Fitting a nanobody to an ABM domain protein from Ciceribacter

The surface our nanobody covers runs from a helical stretch, through a short loop, into a strand. It is largely nonpolar, with a few acidic side chains toward the helical end. The target is an ABM domain-containing protein from Ciceribacter, and our sequence may represent just one domain of it.

The target sequence: MEKAYELVVYDVADRESAIAARESIKAILSTFPGYLGWRTLAAADGSAKLADMVTWRSLDDAKSAAKKVESDPAFAPFMAHVAGINLMGHFSEV

The starting nanobody: DVQLQASGGGSVQAGGSLRLSCVASQNLDINYFVGWYRQVPGSQRERVALIFGGFTDYAGSVEGRFTISRDNAKNSIYLQMNNLKPEDSAVYYCRAFGINDYWGQGTQVTVSS

Here is the predicted structure of the unmutated complex.
């Protein structure tokens, strides 16, 4: 299977609160089938923009995880911080 | 391109109810965040309600009084506003955002004492 890299760049209402909320869901996401890792980033200029790169064993695992996230109430506090999406997609290593 | 059409604003006495509607010109993917925002003159827009997948979130000032809902079959988003207060008076905007960011035109809500 070819690994999938899920990349999301997004704006948040409050930088520090959103970073803390993101940390609170890491343990949950790591239990999802196919999860390989999560690189958590924040805009270097200090703005209220975050980025995530989540690595999955396969694209199917990434898509299945996305559906679970949309329905799992444990992610609600984190989702409430999202104020806009700048980029969202799945990538393969070349 | 998607267009959002907001309606349902009007004048009502305090304690009354209104239901705002927002119709999208095309099917919005369930992966879009959908929200209602309000703005009084001289202030920035405030998000009062958000819906994404199975989650909803509300501003503290409206929690328990406002309910956001989504009907994917009708490409429609609603805000049920109960027990309205004069401080709820504002122009209300619907928004849908994901990879693209769409705003509806405003609809005025006026709550009198």
């Amino acid at each position: 299977m070819e690994k999938a890299y899920e990349l999301v760049v997004y704006d948040v209402a409050d930088r520090e609160s959103a970073i803390a909320a993101r940390e609170s869901i890491k343990a949950i996401l790591s239990t999802f089938p196919g999860y390989l890792g999560w690189r958590t980033l924040a805009a270097a200029d200090g703005s209220a923009k975050l980025a995530d790169m989540v690595t999955w064993r396969s694209l199917d695992d990434a898509k299945s995880a996305a559906k679970k996230v949309e329905s799992d109430p444990a992610f609600a506090p984190f989702m409430a911080h999202v104020a806009g999406i700048n980029l969202m997609g799945h990538f393969s290593e070349v | 391109d998607v267009q959002l059409q907001a309606s349902g604003g009007g004048s009502v006495q305090a304690g009354g109810s209104l239901r705002l509607s927002c119709v999208a010109s095309q099917n919005l993917d369930i992966n879009y965040f959908v929200g209602w925002y309000r703005q009084v003159p001289g202030s920035q827009r405030e998000r009062v309600a958000l819906i994404f997948g199975g989650f909803t979130d509300y501003a503290g000032s409206v929690e328990g009084r406002f309910t956001i809902s989504r009907d994917n079959a009708k490409n429609s988003i609603y805000l049920q506003m109960n027990n309205l207060k004069p401080e709820d008076s504002a122009v209300y905007y619907c928004r849908a955002f994901g990879i693209n960011d769409y705003w509806g035109q405003g609809t005025q809500v006026t709550v009198s004492s």

Residues are numbered sequentially along each chain, with no antibody scheme. Every structure and outcome here comes from computation, and none from a laboratory measurement.

At the start, the nanobody's CDR2 lies over the helical part, around target E70, A76, M79 and A80, and CDR3 follows the strand from A83 to L87. Between them, binder F33 in CDR1 rests on target M79 and V82, while framework R47 hydrogen bonds to the backbone of target A80 and V82. All substitutions are in the binder, and each design is compared with the current lead, initially this starting sequence.

We begin with N31Y in CDR1 and G98A in CDR3. N31 only grazes target E70, and G98 grazes target I85. The pair is predicted to be neutral, so we keep the starting design. Y31 brushes target A66 and E70, and A98 remains in light contact with I85. Both seem to lie at the rim of the interface, where added bulk finds little to grip.

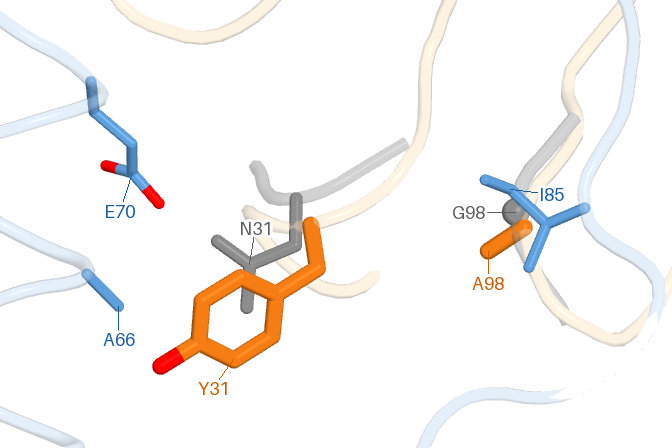
N31Y and G98A beside target A66, E70 and I85, with old side chains in gray, new ones in orange and target residues in blue. Each close-up shows one of several predicted models, with close polar atoms joined by dashes; the text goes by what most predictions agree on, which may be fewer bonds.

Next is F55L in CDR2, where the phenylalanine lies against target E70, A76 and M79. The modelled interaction gets much stronger, and this design becomes the current lead. L55 keeps the contact with E70 but now settles against target S71, D72 and F75. A smaller, branched hydrophobic side chain probably fits this turn between helical segments better than a flat ring does.

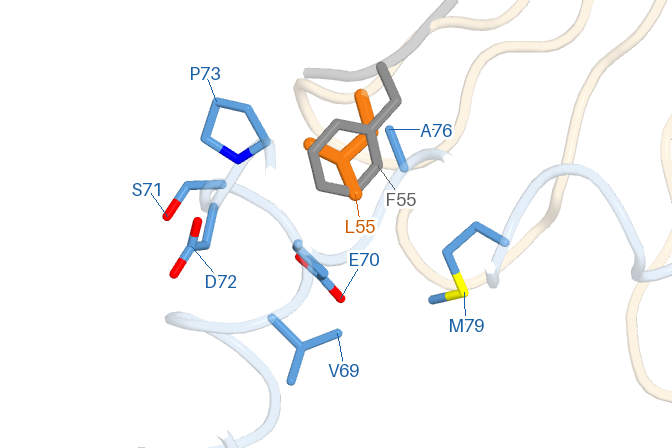
F55L with target V69, E70, S71, D72, P73, A76 and M79.

Now take G54Y with F97W. G54, in CDR2, makes a backbone-to-backbone hydrogen bond with target E70, and F97, in CDR3, covers target V82, A83 and G84. Predicted affinity decreases sharply, and the lead stands. The variant has no reliable placement on the target, so we have no new contacts to read. Both substitutions add bulk close to the target's backbone, and either might crowd it.

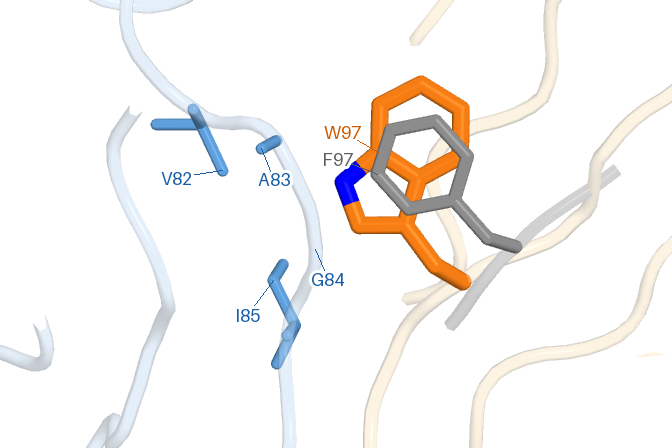
F97W with target V82, A83, G84 and I85.

The following design combines L55D and R95K. L55 sits against target E70, S71, D72 and F75, and R95, in CDR3, hydrogen bonds to the backbone of target A83. This pair is predicted to be strongly deleterious and is set aside. How it would dock is uncertain. Aspartate would put a negative charge near E70 and D72, while lysine keeps arginine's charge but loses some reach and hydrogen-bonding capacity. We cannot separate the two effects.

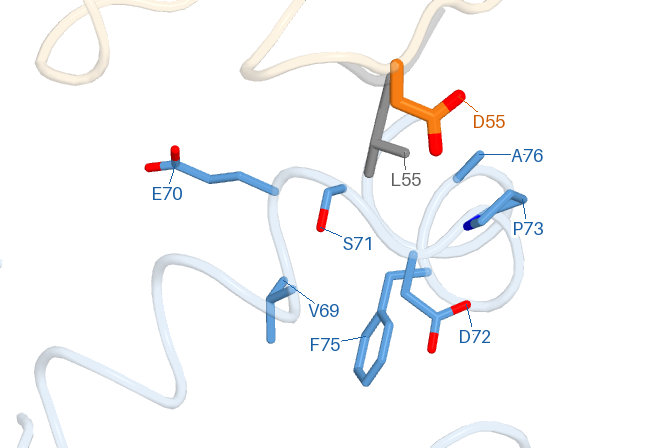
L55D, overlaid on the earlier design's pose, with target V69, E70, S71, D72, P73, F75 and A76.

G54Y returns, this time with F97S. Again we are altering the glycine bonded to target E70 and the ring over target V82, A83 and G84. The substitutions are predicted to weaken binding greatly, and the lead is unchanged. No dependable complex emerges. Serine would leave that nonpolar patch uncovered, but since this design and the tryptophan one share Y54, neither tells us about position 97 alone.

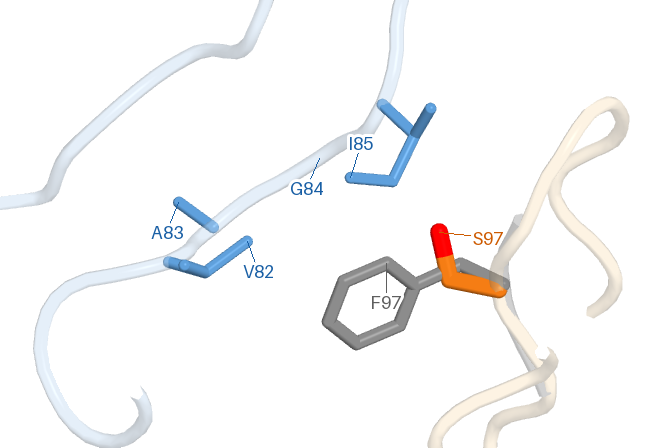
F97S, placed on the earlier design's pose, with target V82, A83, G84 and I85.

Consider R95S by itself, replacing the arginine that bonds to the backbone of target A83. The modelled interaction gets much weaker, so R95 stays. The nanobody no longer finds a well-defined position, and here a single substitution is responsible. Serine can donate a hydrogen bond, but it is probably far too short to reach the target's backbone from this position.

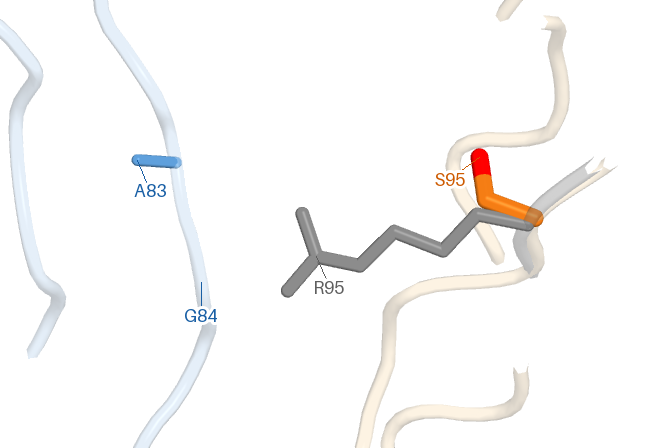
R95S, superimposed on the earlier design's pose, with target A83 and G84.

We move to N31K with L50D. N31 lightly touches target E70, and L50, in CDR2, rests on target M79. Together they are predicted to be highly deleterious, and neither is kept. The binding geometry is left unresolved. A lysine near E70 looks reasonable on charge, whereas an aspartate against methionine would give up water with no charged partner in return. That makes L50D the likelier cause, though the pair cannot prove it.

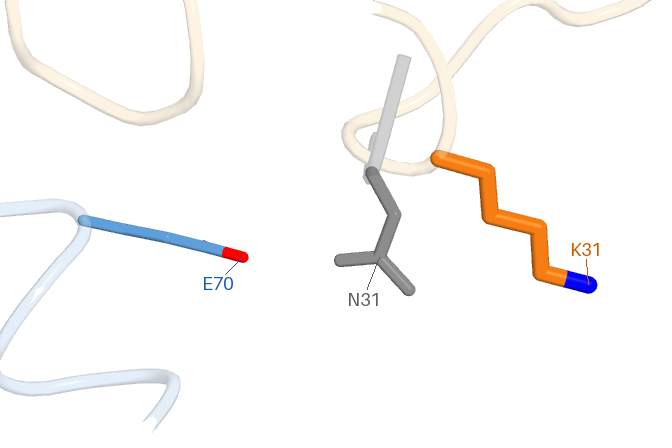
N31K, overlaid on the earlier design's pose, with target E70.

R95H and F97Q both alter CDR3, where the arginine bonds to target A83 and the phenylalanine lies over V82, A83 and G84. Predicted affinity falls steeply, and we stay with the current lead. There is no trustworthy structure to inspect. Histidine may fall short of the backbone that arginine reaches, and glutamine offers a polar amide to a nonpolar patch.

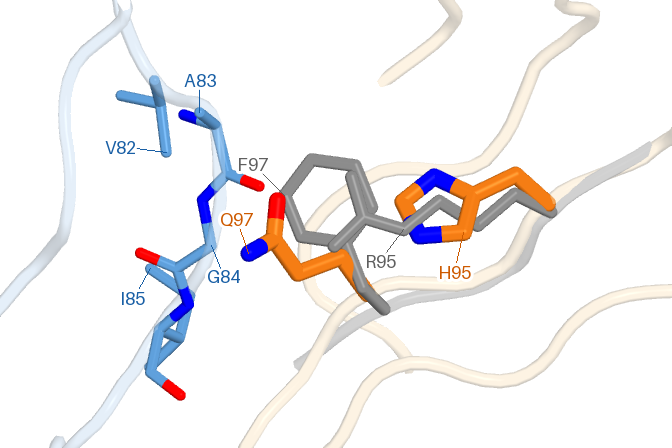
F97Q and R95H, placed on the earlier design's pose, with target V82, A83, G84 and I85.

Then come L50E and F97L, replacing the leucine on target M79 and the ring on target V82, A83 and G84. The modelled interaction is far weaker, and the pair is dropped. This variant also lacks a credible docked position. Glutamate would bring charge up against the methionine, and leucine, although hydrophobic, may cover less of the strand than a ring. Either could account for the result.

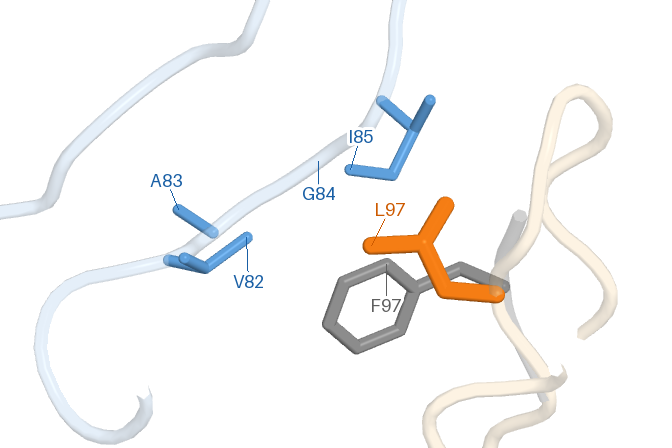
F97L, superimposed on the earlier design's pose, with target V82, A83, G84 and I85.

Our next design has F52Y and G98S. F52, in CDR2, presses against target E70 and M79, and G98 just reaches target I85. The combination is predicted to be beneficial, and it takes over as the current lead. Y52 keeps the same partners, and S98 lightly touches target I85 and M88. Each substitution adds a hydroxyl, but no new hydrogen bond to the target appears. The contacts do not explain the gain or say which substitution supplies it.

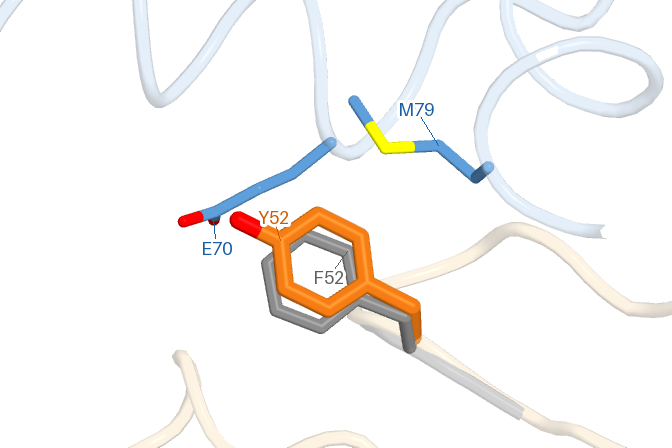
F52Y with target E70 and M79.

On that background we try G54S and I99V. G54 has its backbone hydrogen bond with target E70, and I99, in CDR3, leans on target L87. Predicted affinity increases, and both substitutions pass into the current lead. S54 preserves the backbone bond and adds another to the backbone of E70, while V99 stays on L87. The added bond is a plausible source of the gain, with serine small enough to fit where tyrosine may not, but the valine could contribute too.

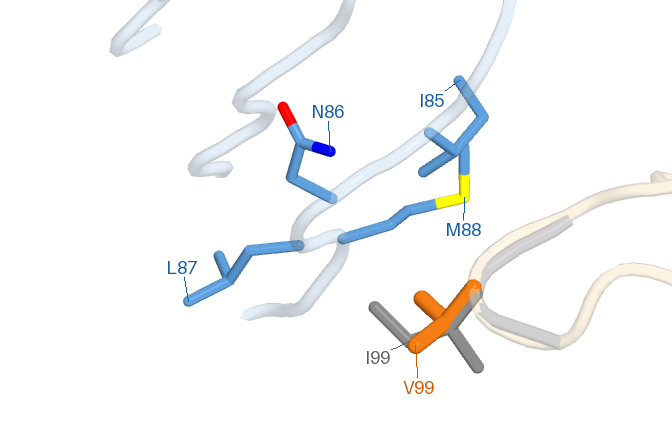
I99V with target I85, N86, L87 and M88.

Now we pair L50H with Y52S. In the current lead, L50 only skims target M79 and A80, while Y52 lies against E70 and M79. The pair is predicted to weaken binding substantially and is not carried forward. Its placement is too uncertain to show contacts. Serine keeps a hydroxyl but loses the ring, and histidine is more polar than leucine, so the nonpolar cover over M79 may be eroded at both positions.

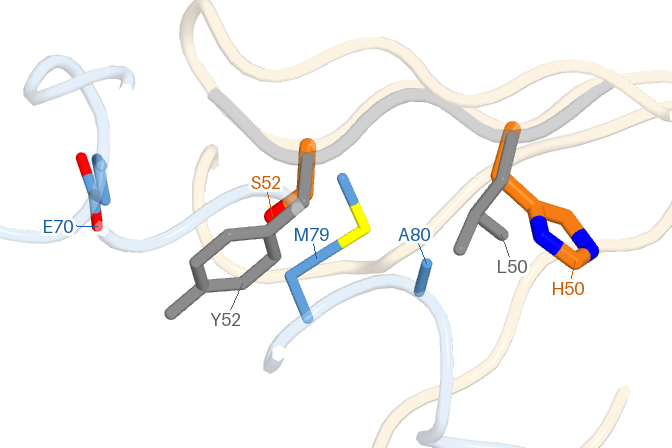
Y52S and L50H, overlaid on the earlier design's pose, with target E70, M79 and A80.

L50E appears again, now with D57Y. L50 sits lightly by target M79 and A80, and D57, also in CDR2, is up against A80. The predicted effect is severely deleterious, leaving the lead in place. No convincing arrangement of the two proteins results. Glutamate may be unwelcome beside these nonpolar residues, or tyrosine may be too large for the space at A80.

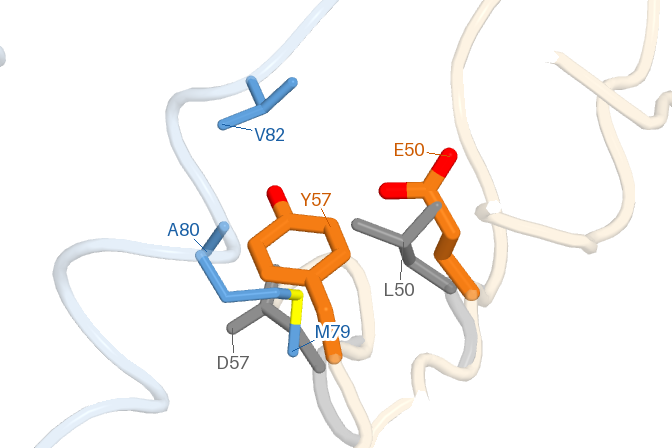
D57Y and L50E, placed on the earlier design's pose, with target M79, A80 and V82.

Here is F97L on its own. In the current lead, the ring spans target V82, A83, G84 and I85. The modelled interaction weakens dramatically, so we keep F97. The complex is no longer reliably defined, and this time position 97 alone is responsible. Being hydrophobic is apparently not enough. Alanine and glycine leave the target's backbone exposed, and a flat ring probably lies across it better than a branched chain can.

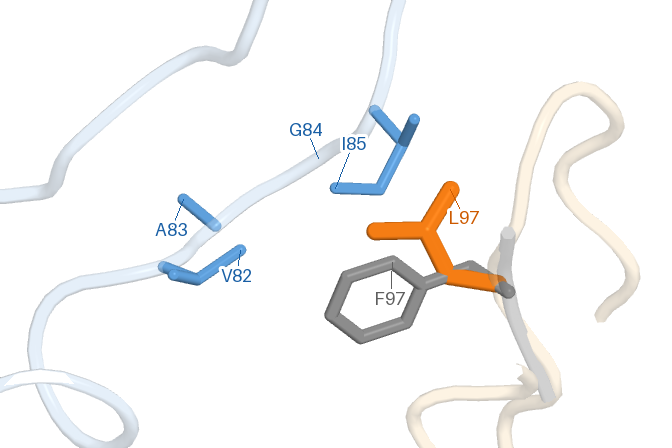
F97L, superimposed on the earlier design's pose, with target V82, A83, G84 and I85.

Y52D with F97I changes the ring on target E70 and M79 along with the ring on target V82 through I85. Predicted affinity decreases by a wide margin, and the lead holds. We get no secure picture of this complex. Isoleucine presumably shares leucine's shortcoming, and aspartate would both uncover M79 and bring a like charge toward E70.

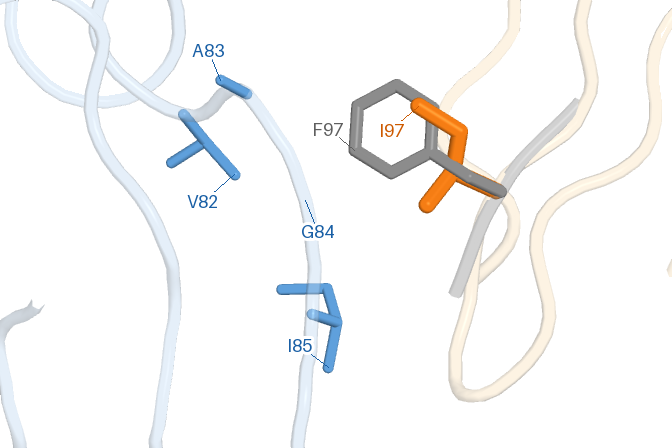
F97I, overlaid on the earlier design's pose, with target V82, A83, G84 and I85.

We turn to G53Y and T56I in CDR2. G53 makes slight contact with target E70, as T56 does with target A76. These substitutions are predicted to weaken binding greatly and are left behind. The variant does not settle into a clear position. A light contact need not mean spare room: tyrosine might clash or distort the loop that carries Y52, S54 and L55, although T56I cannot be excluded as a cause.

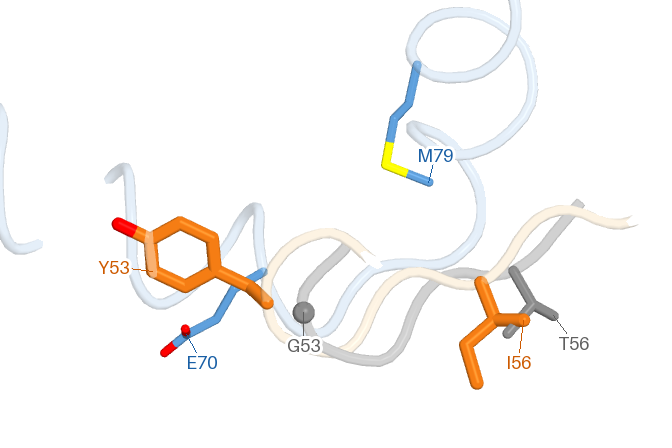
G53Y and T56I with target E70 and M79.

The best design overall carries F52Y, G54S, L55L's parent change F55L, G98S and I99V. Its predicted binding is much stronger than that of the starting nanobody, and its interface is modelled with confidence.

Its sequence: DVQLQASGGGSVQAGGSLRLSCVASQNLDINYFVGWYRQVPGSQRERVALIYGSLTDYAGSVEGRFTISRDNAKNSIYLQMNNLKPEDSAVYYCRAFSVNDYWGQGTQVTVSS

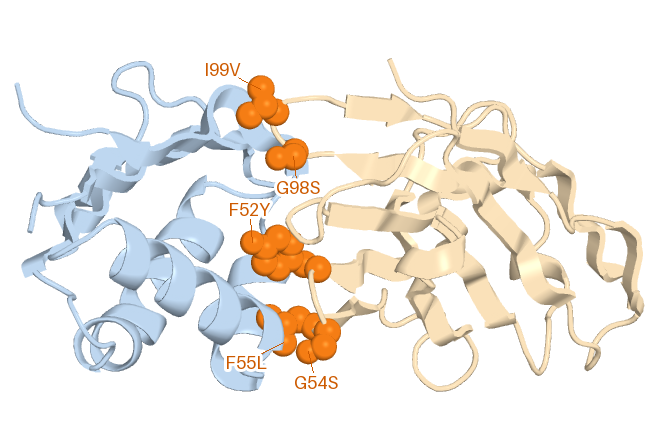
The whole final complex, with the target in pale blue, the binder in pale orange and side chains that differ from the start as orange spheres.

So what does this target want? At its helical end, the predictions favor leucine at binder position 55, against target E70, S71, D72, F75 and A76. They also favor an aromatic ring at 52 over target M79 and a small residue at 54 that bonds to the backbone of E70, though those positions were only changed in pairs. Along the strand, the clearest preferences are arginine at binder 95, reaching the backbone of target A83, and phenylalanine at 97, lying across V82 through I85. Valine or isoleucine at 99 serves to cover target L87. Binder F33 and R47 hold the middle of the site but were never varied.

The predictions argue against shortening R95 or trading F97 for an aliphatic side chain. More tentatively, since the evidence comes from paired substitutions, they disfavor bulky residues at binder 53, 54 and 57, polar or charged ones at 50, and acids at 52 and 55 near the target's own acids. What they favor overall is closely fitted nonpolar side chains, held in register by hydrogen bonds to the target's backbone.